Client: The target is a DUF1064 domain-containing protein from Metabacillus: MKILKLSKKAYKQYTTTVKGNEDTDMDQVARKLTRNIQIVKEKVERHKWMKEKLIHESMFWTTYCYGDLHIKVWNGKVIRVKNFQGDNEFEFFVPKRRYEQISKQLRIEGYEKKFSRKKNNRKFV

The starting antibody Fv is: VH: EVQLVESGGGLVQPGGSLRLSCAASGFTISKYIIHWVRQAPGKGLEWVASIDLFDGLTSYADSVKGRFTISADTSKNTAYLQMNSLRAEDTAVYYCARDPEPTMFLPSFSLAYWGQGTLVTVSS VL: DIQMTQSPSSLSASVGDRVTITCRASQSVYSYLAWYQQKPGKAPKLLIYSASSLQSGVPSRFSGSRSGTDFTLTISSLQPEDFATYYCQQGYSGPLTFGQGTKVEIK

Here is the predicted structure of the unmutated complex.
Amino acid sequence: MKILKLSKKAYKQYTTTVKGNEDTDMDQVARKLTRNIQIVKEKVERHKWMKEKLIHESMFWTTYCYGDLHIKVWNGKVIRVKNFQGDNEFEFFVPKRRYEQISKQLRIEGYEKKFSRKKNNRKFV
Amino acid sequence: EVQLVESGGGLVQPGGSLRLSCAASGFTISKYIIHWVRQAPGKGLEWVASIDLFDGLTSYADSVKGRFTISADTSKNTAYLQMNSLRAEDTAVYYCARDPEPTMFLPSFSLAYWGQGTLVTVSS
Amino acid sequence: DIQMTQSPSSLSASVGDRVTITCRASQSVYSYLAWYQQKPGKAPKLLIYSASSLQSGVPSRFSGSRSGTDFTLTISSLQPEDFATYYCQQGYSGPLTFGQGTKVEIK
């Protein structure tokens, strides 16, 4: 699993909008975003009907929708991130075991054991 | 009041060059994707090139790659299509067009605003 | 590349008729489909975006629908000003591609 490159702009967007990551360094943010994208890819691979809502492959970039966190990738680099807040008709469930396995594989620091931020519409199962 | 005005079309010999301009008003092009679409006489619509000015990305149809260059001057709020090595099959009305909304994440790639078109004729 | 196939290539209809034009994508484009109207000597005009959303200023007699890779433009009651050529266009992936067009003639 290759760790995505991260633009300075996407780093700033992540650390200012994703709670609990205000002091996370650029390398760790890149690893966390790689984890998010891998989970989206695996979900779509298992449930192909979800692709319309979760992955948009355009002529320029690919956008991955990890719940309210939308991640724009171009040429192996995360170039923008936006953390939406709003009602979501489609709940985004995160498989706990895969989340933990990918976190270890990517050497993500401070593995978070608290599972729920209900406002983010991401739920562990 | 969104307007797009193309200019720079004309008659040119095969192998020649032209630069088309797309002057925008009523919006700031740096926040949008600008497209060039052409239509040969009596034929349908063909996408040519697009530029995402927000992220600085370009994309081209295979039929024009290596010959055409899309660019912009944000200080003049104008997009350009540089056309080199022109061929008879490039004869068309060339339109510039814009997506309906700013294109940060999930654009529709629908063409809500169009210019009037400028005719390019490539003939011996 | 995603090919867009329109049918019919042309049709004639009377004022007041219900007109249906279809567009088939060679692979899934989800809801990234637009419909345009073009009159002779004019630029195309966007009617429908995202398969079924009506563009601002477009009369409500126009509607769009999707079933899988099949898309339909419907004019519920044809008017004299609806004489035009209609194009579908997919926006899901590059290159952007258009259907070959459907010419609507009014009698």
């Amino acid at each position: 699993m290759k760790i995505l490159k991260l633009s300075k702009k996407a780093y700033k967007q992540y650390t200012t909008t994703v709670k609990g990551n205000e002091d996370t360094d650029m390398d760790q943010v890149a690893r966390k975003l790689t984890r998010n994208i891998q989970i989206v890819k695996e979900k779509v691979e298992r449930h192909k009907w979800m692709k319309e809502k979760l992955i948009h492959e355009s002529m320029f970039w690919t956008t991955y929708c990890y719940g309210d966190l939308h991640i724009k990738v171009w040429n192996g680099k995360v170039i923008r991130v936006k953390n939406f807040q709003g009602d979501n008709e489609f709940e985004f469930f995160v498989p706990k075991r895969r989340y933990e396995q990918i976190s270890k594989q990517l050497r993500i620091e401070g593995y978070e054991k608290k599972f729920s931020r209900k406002k983010n519409n991401r739920k562990f199962v | 009041e969104v307007q797009l005005v193309e200019s720079g079309g004309g008659l040119v010999q095969p192998g020649g060059s032209l630069r088309l301009s797309c002057a925008a008003s009523g919006f700031t092009i740096s926040k949008y994707i600008i497209h060039w679409v052409r239509q040969a006489p009596g034929k349908g619509l063909e996408w040519v090139a697009s530029i995402d000015l927000f992220d600085g990305l370009t994309s081209y149809a295979d039929s024009v790659k290596g010959r055409f260059t899309i660019s912009a001057d944000t200080s003049k709020n104008t997009a350009y299509l540089q056309m080199n090595s022109l061929r008879a099959e490039d004869t068309a009305v060339y339109y510039c067009a814009r997506d309906p909304e700013p294109t940060m994440f999930l654009p529709s790639f629908s063409l809500a605003y169009w210019g009037q078109g400028t005719l390019v004729t490539v003939s011996s | 590349d995603i090919q867009m196939t329109q049918s019919p290539s042309s049709l004639s209809a009377s004022v007041g008729d219900r007109v249906t034009i279809t567009c088939r994508a060679s692979q899934s484009v989800y809801s990234y489909l637009a419909w345009y109207q073009q009159k002779p000597g004019k630029a195309p005009k966007l009617l429908i975006y995202s398969a079924s959303s009506l563009q601002s200023g477009v009369p409500s007699r126009f509607s769009g629908s999707r079933s899988g890779t099949d898309f339909t433009l419907t004019i519920s009651s044809l008017q004299p000003e609806d004489f035009a050529t209609y194009y579908c266009q997919q926006g899901y992936s590059g290159p952007l591609t258009f259907g070959q067009g459907t010419k609507v003639e009014i009698k």

Consultant: All structures and binding outcomes here are computed predictions, not measurements.

Client: Numbering each chain sequentially, the first variant has asparagine in place of VH Ser50, tyrosine in place of VH Phe105 and phenylalanine in place of VL Tyr92. What happens?

Consultant: Ser50 touches target Phe60, and Tyr92 target His56. Phe105 lies against target Thr63, His70, Lys72 and Arg80 through Lys82, with a backbone hydrogen bond to Thr63. The modelled interaction gets much weaker, so the starting design remains the reference, our best so far. No reliable pose emerges to show which mutation is responsible.

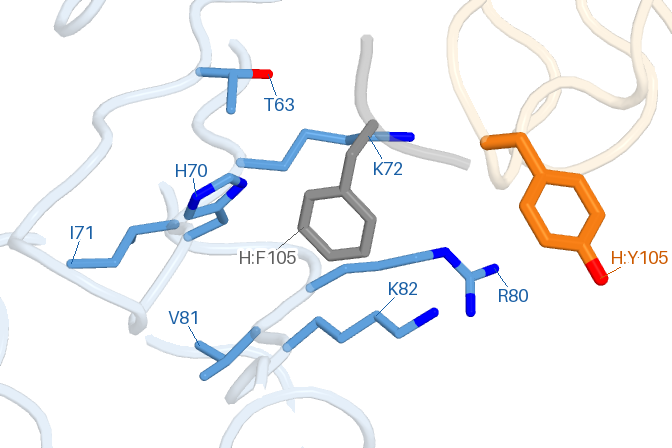
Tyrosine (orange) in place of VH Phe105 (gray), overlaid on the earlier pose, with target residues including Thr63, His70 and Lys72 in blue. Dashes in these pictures mark polar contacts in a single prediction; the description keeps to bonds found in a majority of the models.

Client: What about isoleucine in place of VH Leu106?

Consultant: The leucine rests against target His56 and Thr63. The predicted effect is positive, and this becomes the reference. Isoleucine keeps the same partners, so contacts don't explain the gain; its branching near the backbone may steady CDR-H3.

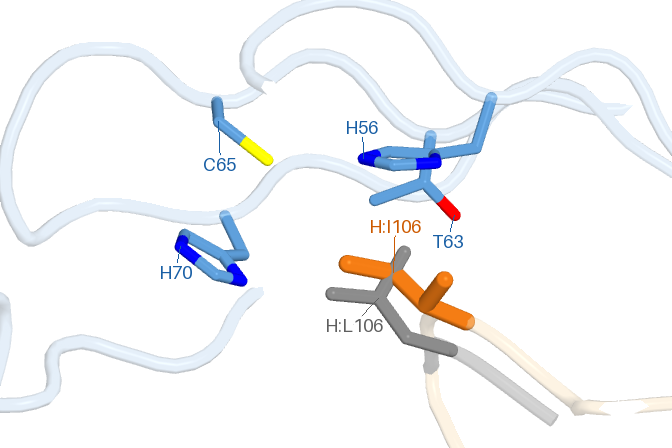
Isoleucine in place of VH Leu106, beside target His56 and Thr63.

Client: And serine in place of VH Asp52, phenylalanine in place of VL Tyr30 and tyrosine in place of VL Gly94?

Consultant: Asp52 meets target Phe60 and Trp61, Tyr30 meets target Glu52, and Gly94 grazes target Met59. This variant is far inferior by the score and has no dependable pose. Tyrosine might crowd the glycine's site, but the three effects can't be separated.

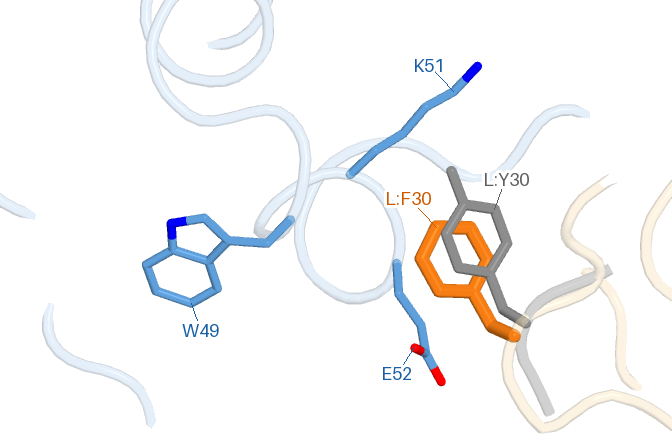
Phenylalanine in place of VL Tyr30, overlaid on the earlier pose near target Trp49, Lys51 and Glu52.

Client: What does valine in place of VH Phe109 do?

Consultant: The ring covers the target loop at Ser58, Met59 and Phe60. Valine is predicted to destabilize the complex greatly, leaving the antibody's placement uncertain. It is probably too short to cover that surface.

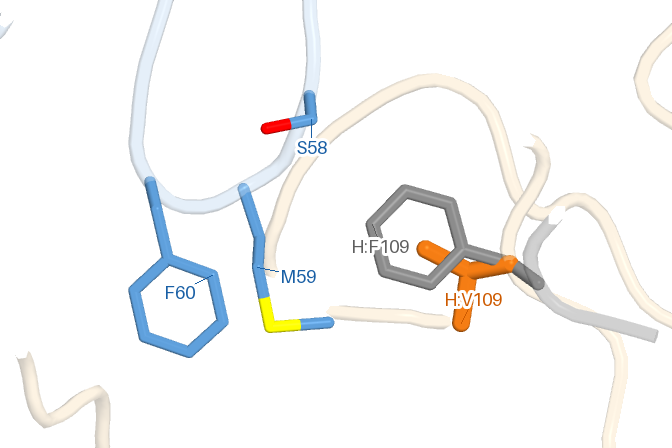
Valine in place of VH Phe109, with target Ser58, Met59 and Phe60.

Client: How about methionine in place of VH Leu57, phenylalanine in place of VL Tyr30 and glycine in place of VL Leu96?

Consultant: Leu57 contacts target Phe60 and Trp74, Tyr30 target Glu52, and Leu96 target Met59. The combination is expected to reduce affinity sharply. No trustworthy pose results. Glycine would remove nonpolar cover from Met59, one possible cause among several.

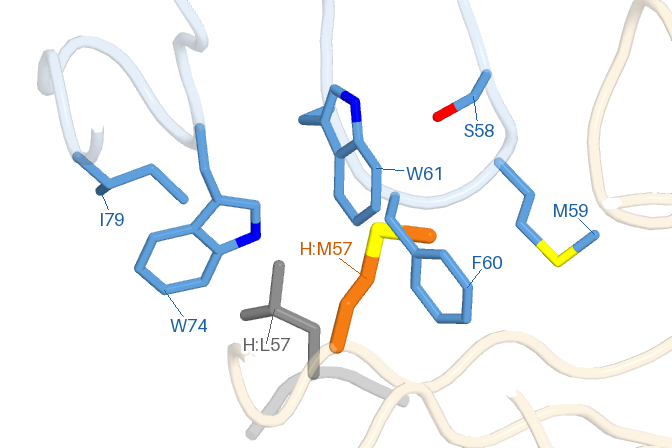
Methionine in place of VH Leu57, overlaid on the earlier pose near target Phe60, Trp61 and Trp74.

Client: Suppose VH has valine in place of Thr58, leucine in place of Ser59 and leucine in place of Ile106?

Consultant: Thr58 skims target Phe60, Ser59 sits against target Met59 and Phe60, and Ile106 against target His56 and Thr63. The predicted effect is strongly negative, with no clear pose. This undoes the earlier gain, and leucine may also be too bulky at VH position 59.

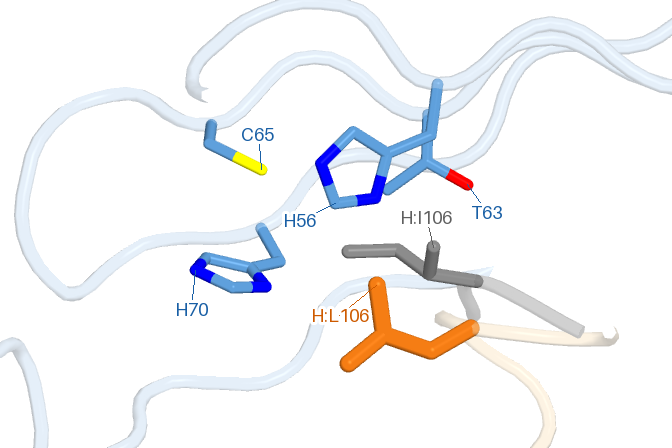
Leucine in place of VH Ile106, near target His56 and Thr63.

Client: And serine in place of VH Met104?

Consultant: The methionine only brushes target Trp61 and Lys72. The modelled interaction gets stronger, making this the reference. Ser104 hydrogen-bonds through its backbone to target Lys72, so shedding a long, underused side chain may let the loop settle closer.

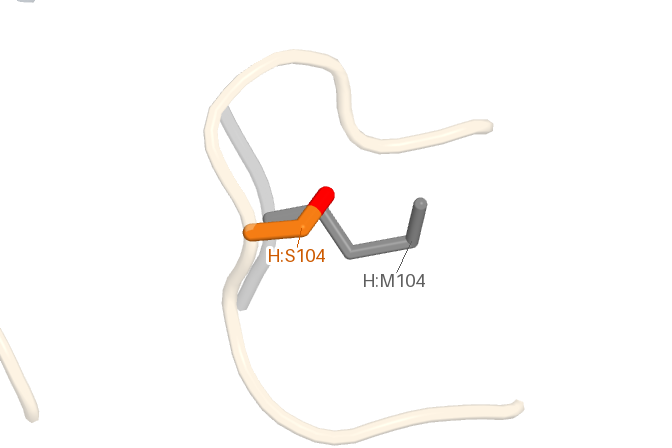
Serine in place of VH Met104, with no target residue near enough to draw.

Client: What about aspartate in place of VH Phe54?

Consultant: This CDR-H2 residue leans on target Arg80 and hydrogen-bonds to it through the backbone. Predicted binding is about the same, so the reference stands. Aspartate keeps that bond and replaces the packing with a salt bridge, apparently an even trade.

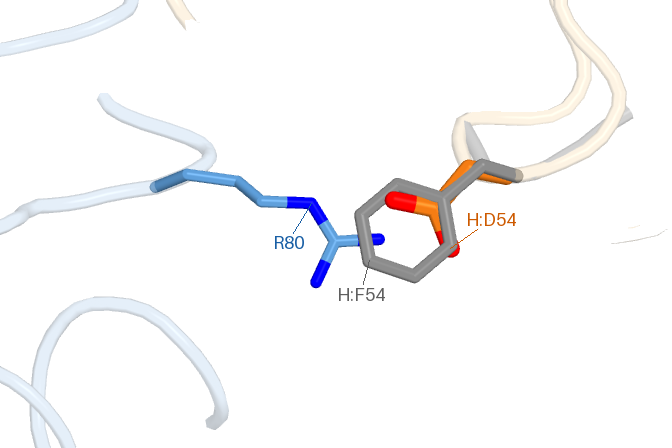
Aspartate in place of VH Phe54, beside target Arg80.

Client: Then glutamate in place of VH Asp55, glycine in place of VH Ile106 and tyrosine in place of VL Leu96?

Consultant: Asp55 forms salt bridges with target Lys72 and Arg80, Ile106 touches target His56, and Leu96 target Met59. By the score, this is far inferior, and its pose is unresolved. Glutamate's extra reach, glycine's flexibility or tyrosine's bulk could each contribute.

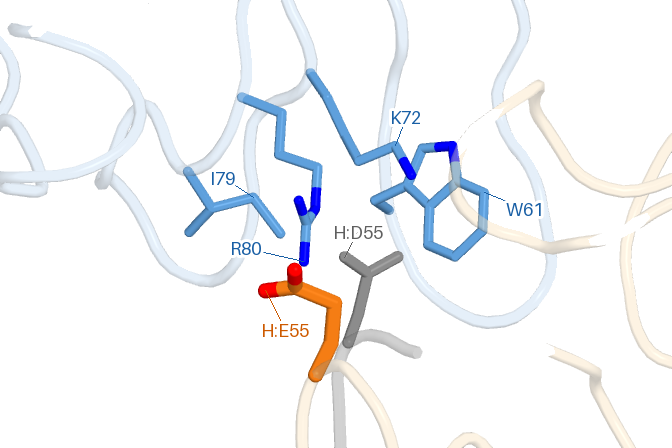
Glutamate in place of VH Asp55, overlaid on the earlier pose near target Lys72 and Arg80.

Client: What if VH takes aspartate in place of Phe54, tryptophan in place of Phe105 and arginine in place of Pro107?

Consultant: Phe54 contacts target Arg80, and Pro107 target Trp61. Phe105 lies across the target's strands, its backbone bonded to target Trp61 and Thr63. This variant is expected to reduce affinity. Asp54 makes its salt bridge and Trp105 keeps most of the packing, but both lack the backbone bonds. Arg107 meets target His56, which VH Ile106 no longer touches, and VH Phe109 loses target Phe60. Losing proline's rigidity or enlarging the ring may distort CDR-H3.

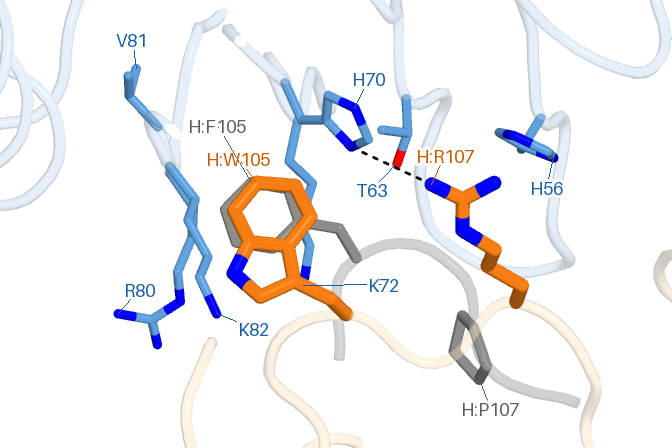
Tryptophan in place of VH Phe105 and arginine in place of VH Pro107, with target His56, Thr63, His70 and Lys72.

Client: How does proline in place of VL Ser93 fare?

Consultant: The serine, in CDR-L3, hardly reaches target Glu57. The predicted effect is neutral, and the reference is unchanged. Proline sits more fully against Glu57, but VH Phe105 loses its backbone bond to target Trp61, so gains and losses may cancel.

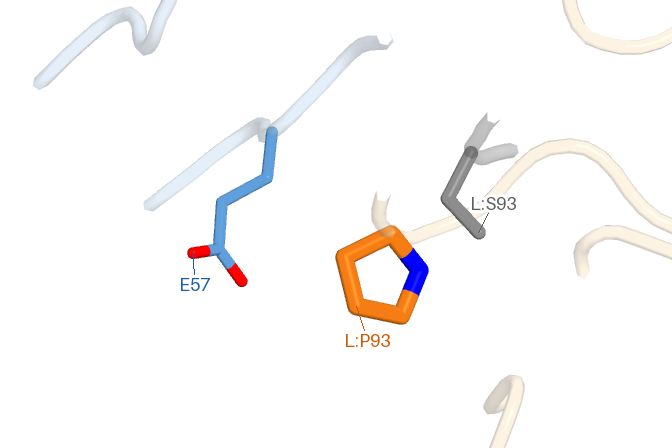
Proline in place of VL Ser93, next to target Glu57.

Client: And aspartate in place of VH Phe54, lysine in place of VL Tyr32 and proline in place of VL Ser93?

Consultant: Phe54 rests on target Arg80, Tyr32 packs against and hydrogen-bonds to target His56, and Ser93 grazes target Glu57. Together the mutations are predicted to stabilize the complex, and all three enter the reference. Asp54 pairs with Arg80, Lys32 has no lasting target contact, and Pro93 only brushes Glu57. Nearby, VL Tyr92 gains target Glu57 and Ser58, and VL Gly94 bonds backbone to backbone with Glu57. Since the other two mutations are neutral alone, the lysine or the combination probably helps CDR-L3 settle.

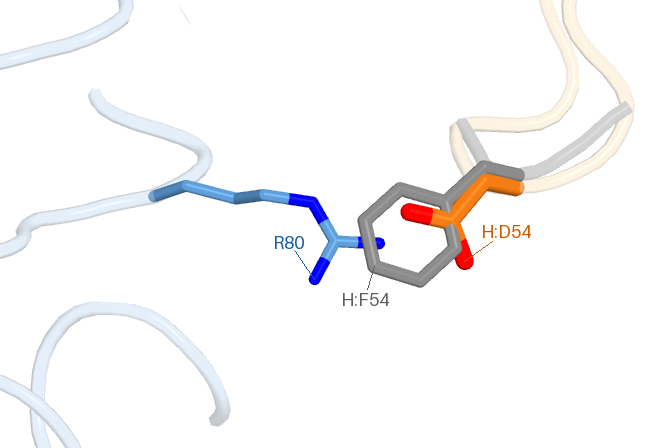
Aspartate in place of VH Phe54, with target Arg80.

Client: What about proline in place of VH Ile106?

Consultant: The isoleucine touches target His56 and Thr63. Here the modelled interaction gets far weaker. Proline keeps only His56, and neighboring VH Phe105 loses its backbone bonds to target Trp61 and Thr63. Proline's constrained backbone probably misaligns this stretch, and a new salt bridge from VH Asp54 to target Lys9 doesn't compensate.

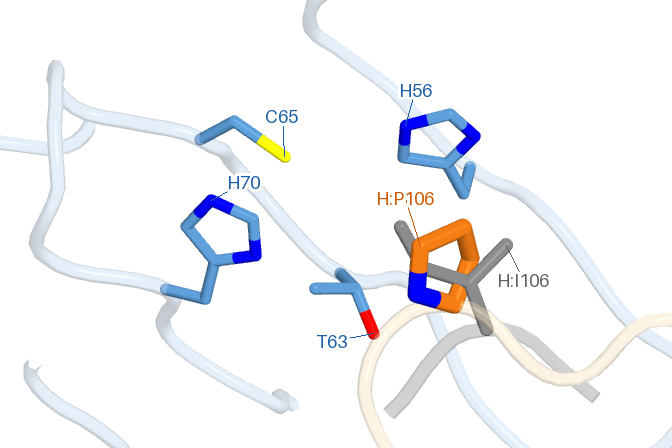
Proline in place of VH Ile106, near target His56 and Thr63.

Client: And aspartate in place of VH Lys31?

Consultant: This CDR-H1 lysine has no consistent target partner. Expected affinity is essentially unchanged, and the reference stays. Aspartate finds no partner either, which likely explains why reversing the charge matters little.

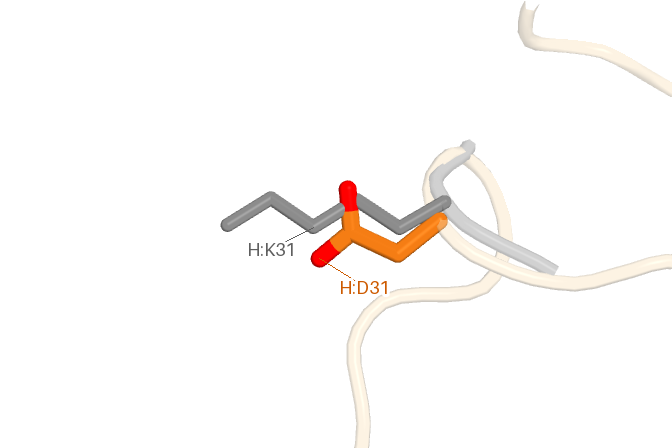
Aspartate in place of VH Lys31, with no target residue close enough to show.

Client: What comes of serine in place of Asp52, serine in place of Thr58 and tyrosine in place of Phe105, all in VH?

Consultant: Asp52 contacts target Phe60 and Trp61, Thr58 skims Phe60, and Phe105 occupies the patch around target His70 and Val81. The variant is inferior by the score. Both serines keep the old contacts, but Tyr105 leaves the patch for target Phe84, its backbone now bonding to target Lys72. Salt bridges from VH Asp54 to target Arg80 and VH Asp55 to Lys72 disappear. The added hydroxyl may be hard to bury, though no variant isolates it.

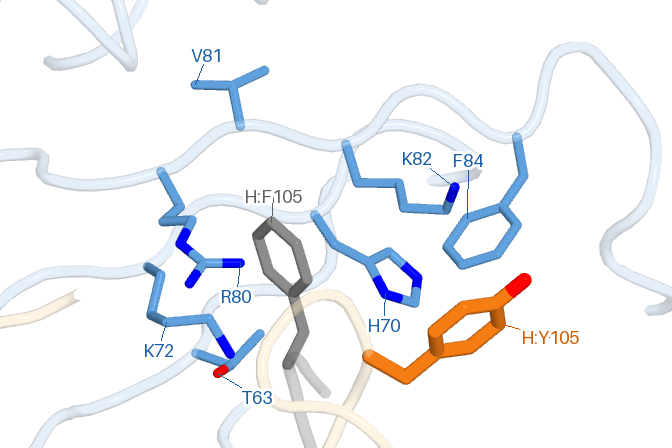
Tyrosine in place of VH Phe105, with target His70, Lys72, Val81 and Phe84.

Client: And phenylalanine in place of VH Ser59, tryptophan in place of VH Phe105 and tyrosine in place of VL Pro93?

Consultant: Ser59 meets target Met59 and Phe60, Phe105 fills that same patch, and Pro93 brushes target Glu57. The predicted effect is strongly negative. Phe59 keeps the serine's partners and Tyr93 reaches target Ser58, but Trp105 loses packing with target Thr63 and Ile71 and the backbone bond to target Trp61. Three larger rings may together disturb a close fit.

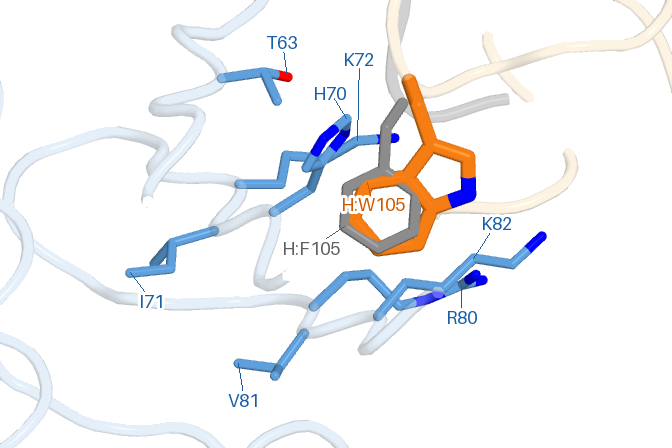
Tryptophan in place of VH Phe105, with target Thr63, His70, Ile71 and Lys72.

Client: Which design is best overall?

Consultant: The one carrying VH Asp54, Ser104 and Ile106 with VL Lys32 and Pro93. It is far superior to the start by the score, and its interface is confidently predicted: VH: EVQLVESGGGLVQPGGSLRLSCAASGFTISKYIIHWVRQAPGKGLEWVASIDLDDGLTSYADSVKGRFTISADTSKNTAYLQMNSLRAEDTAVYYCARDPEPTSFIPSFSLAYWGQGTLVTVSS VL: DIQMTQSPSSLSASVGDRVTITCRASQSVYSKLAWYQQKPGKAPKLLIYSASSLQSGVPSRFSGSRSGTDFTLTISSLQPEDFATYYCQQGYPGPLTFGQGTKVEIK

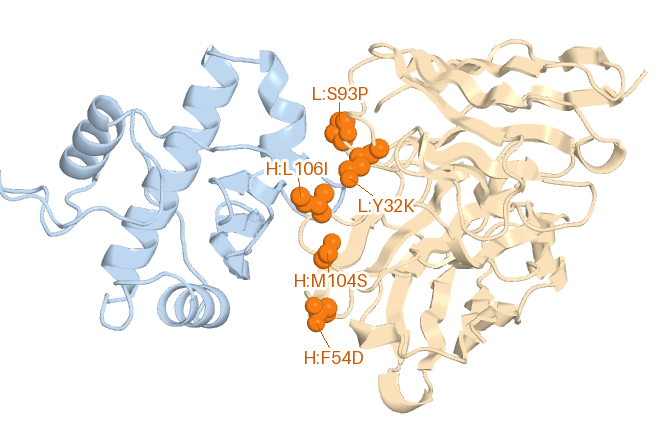
The whole final complex, with the target pale blue, the antibody pale orange and side chains that differ from the start as orange spheres.

Client: So what does this target want from a binder?

Consultant: The predictions favor close, largely nonpolar cover for the target's Met59, Phe60 and Trp61 loop, from VH Leu57, Pro107 and Phe109 and VL Leu96, with small serines at VH 50 and 59. On the target's strands, they favor phenylalanine at VH 105 with its backbone bonds intact, flanked by a small Ser104 and a branched Ile106.

Charge pairing completes the modelled interface: VH Asp55 meets target Lys72 and Arg80, and VL Arg66 meets target Glu52. VH 54 accepts either aspartate or phenylalanine, while VL Tyr92 and Gly94 hold the stretch around target Glu57.

The predictions argue most directly against proline at VH 106 and shrinking VH Phe109 to valine. They also disfavor tyrosine or tryptophan at VH 105, bulk at VH 59, and glycine or tyrosine at VL 96, although that evidence comes only from combined mutations.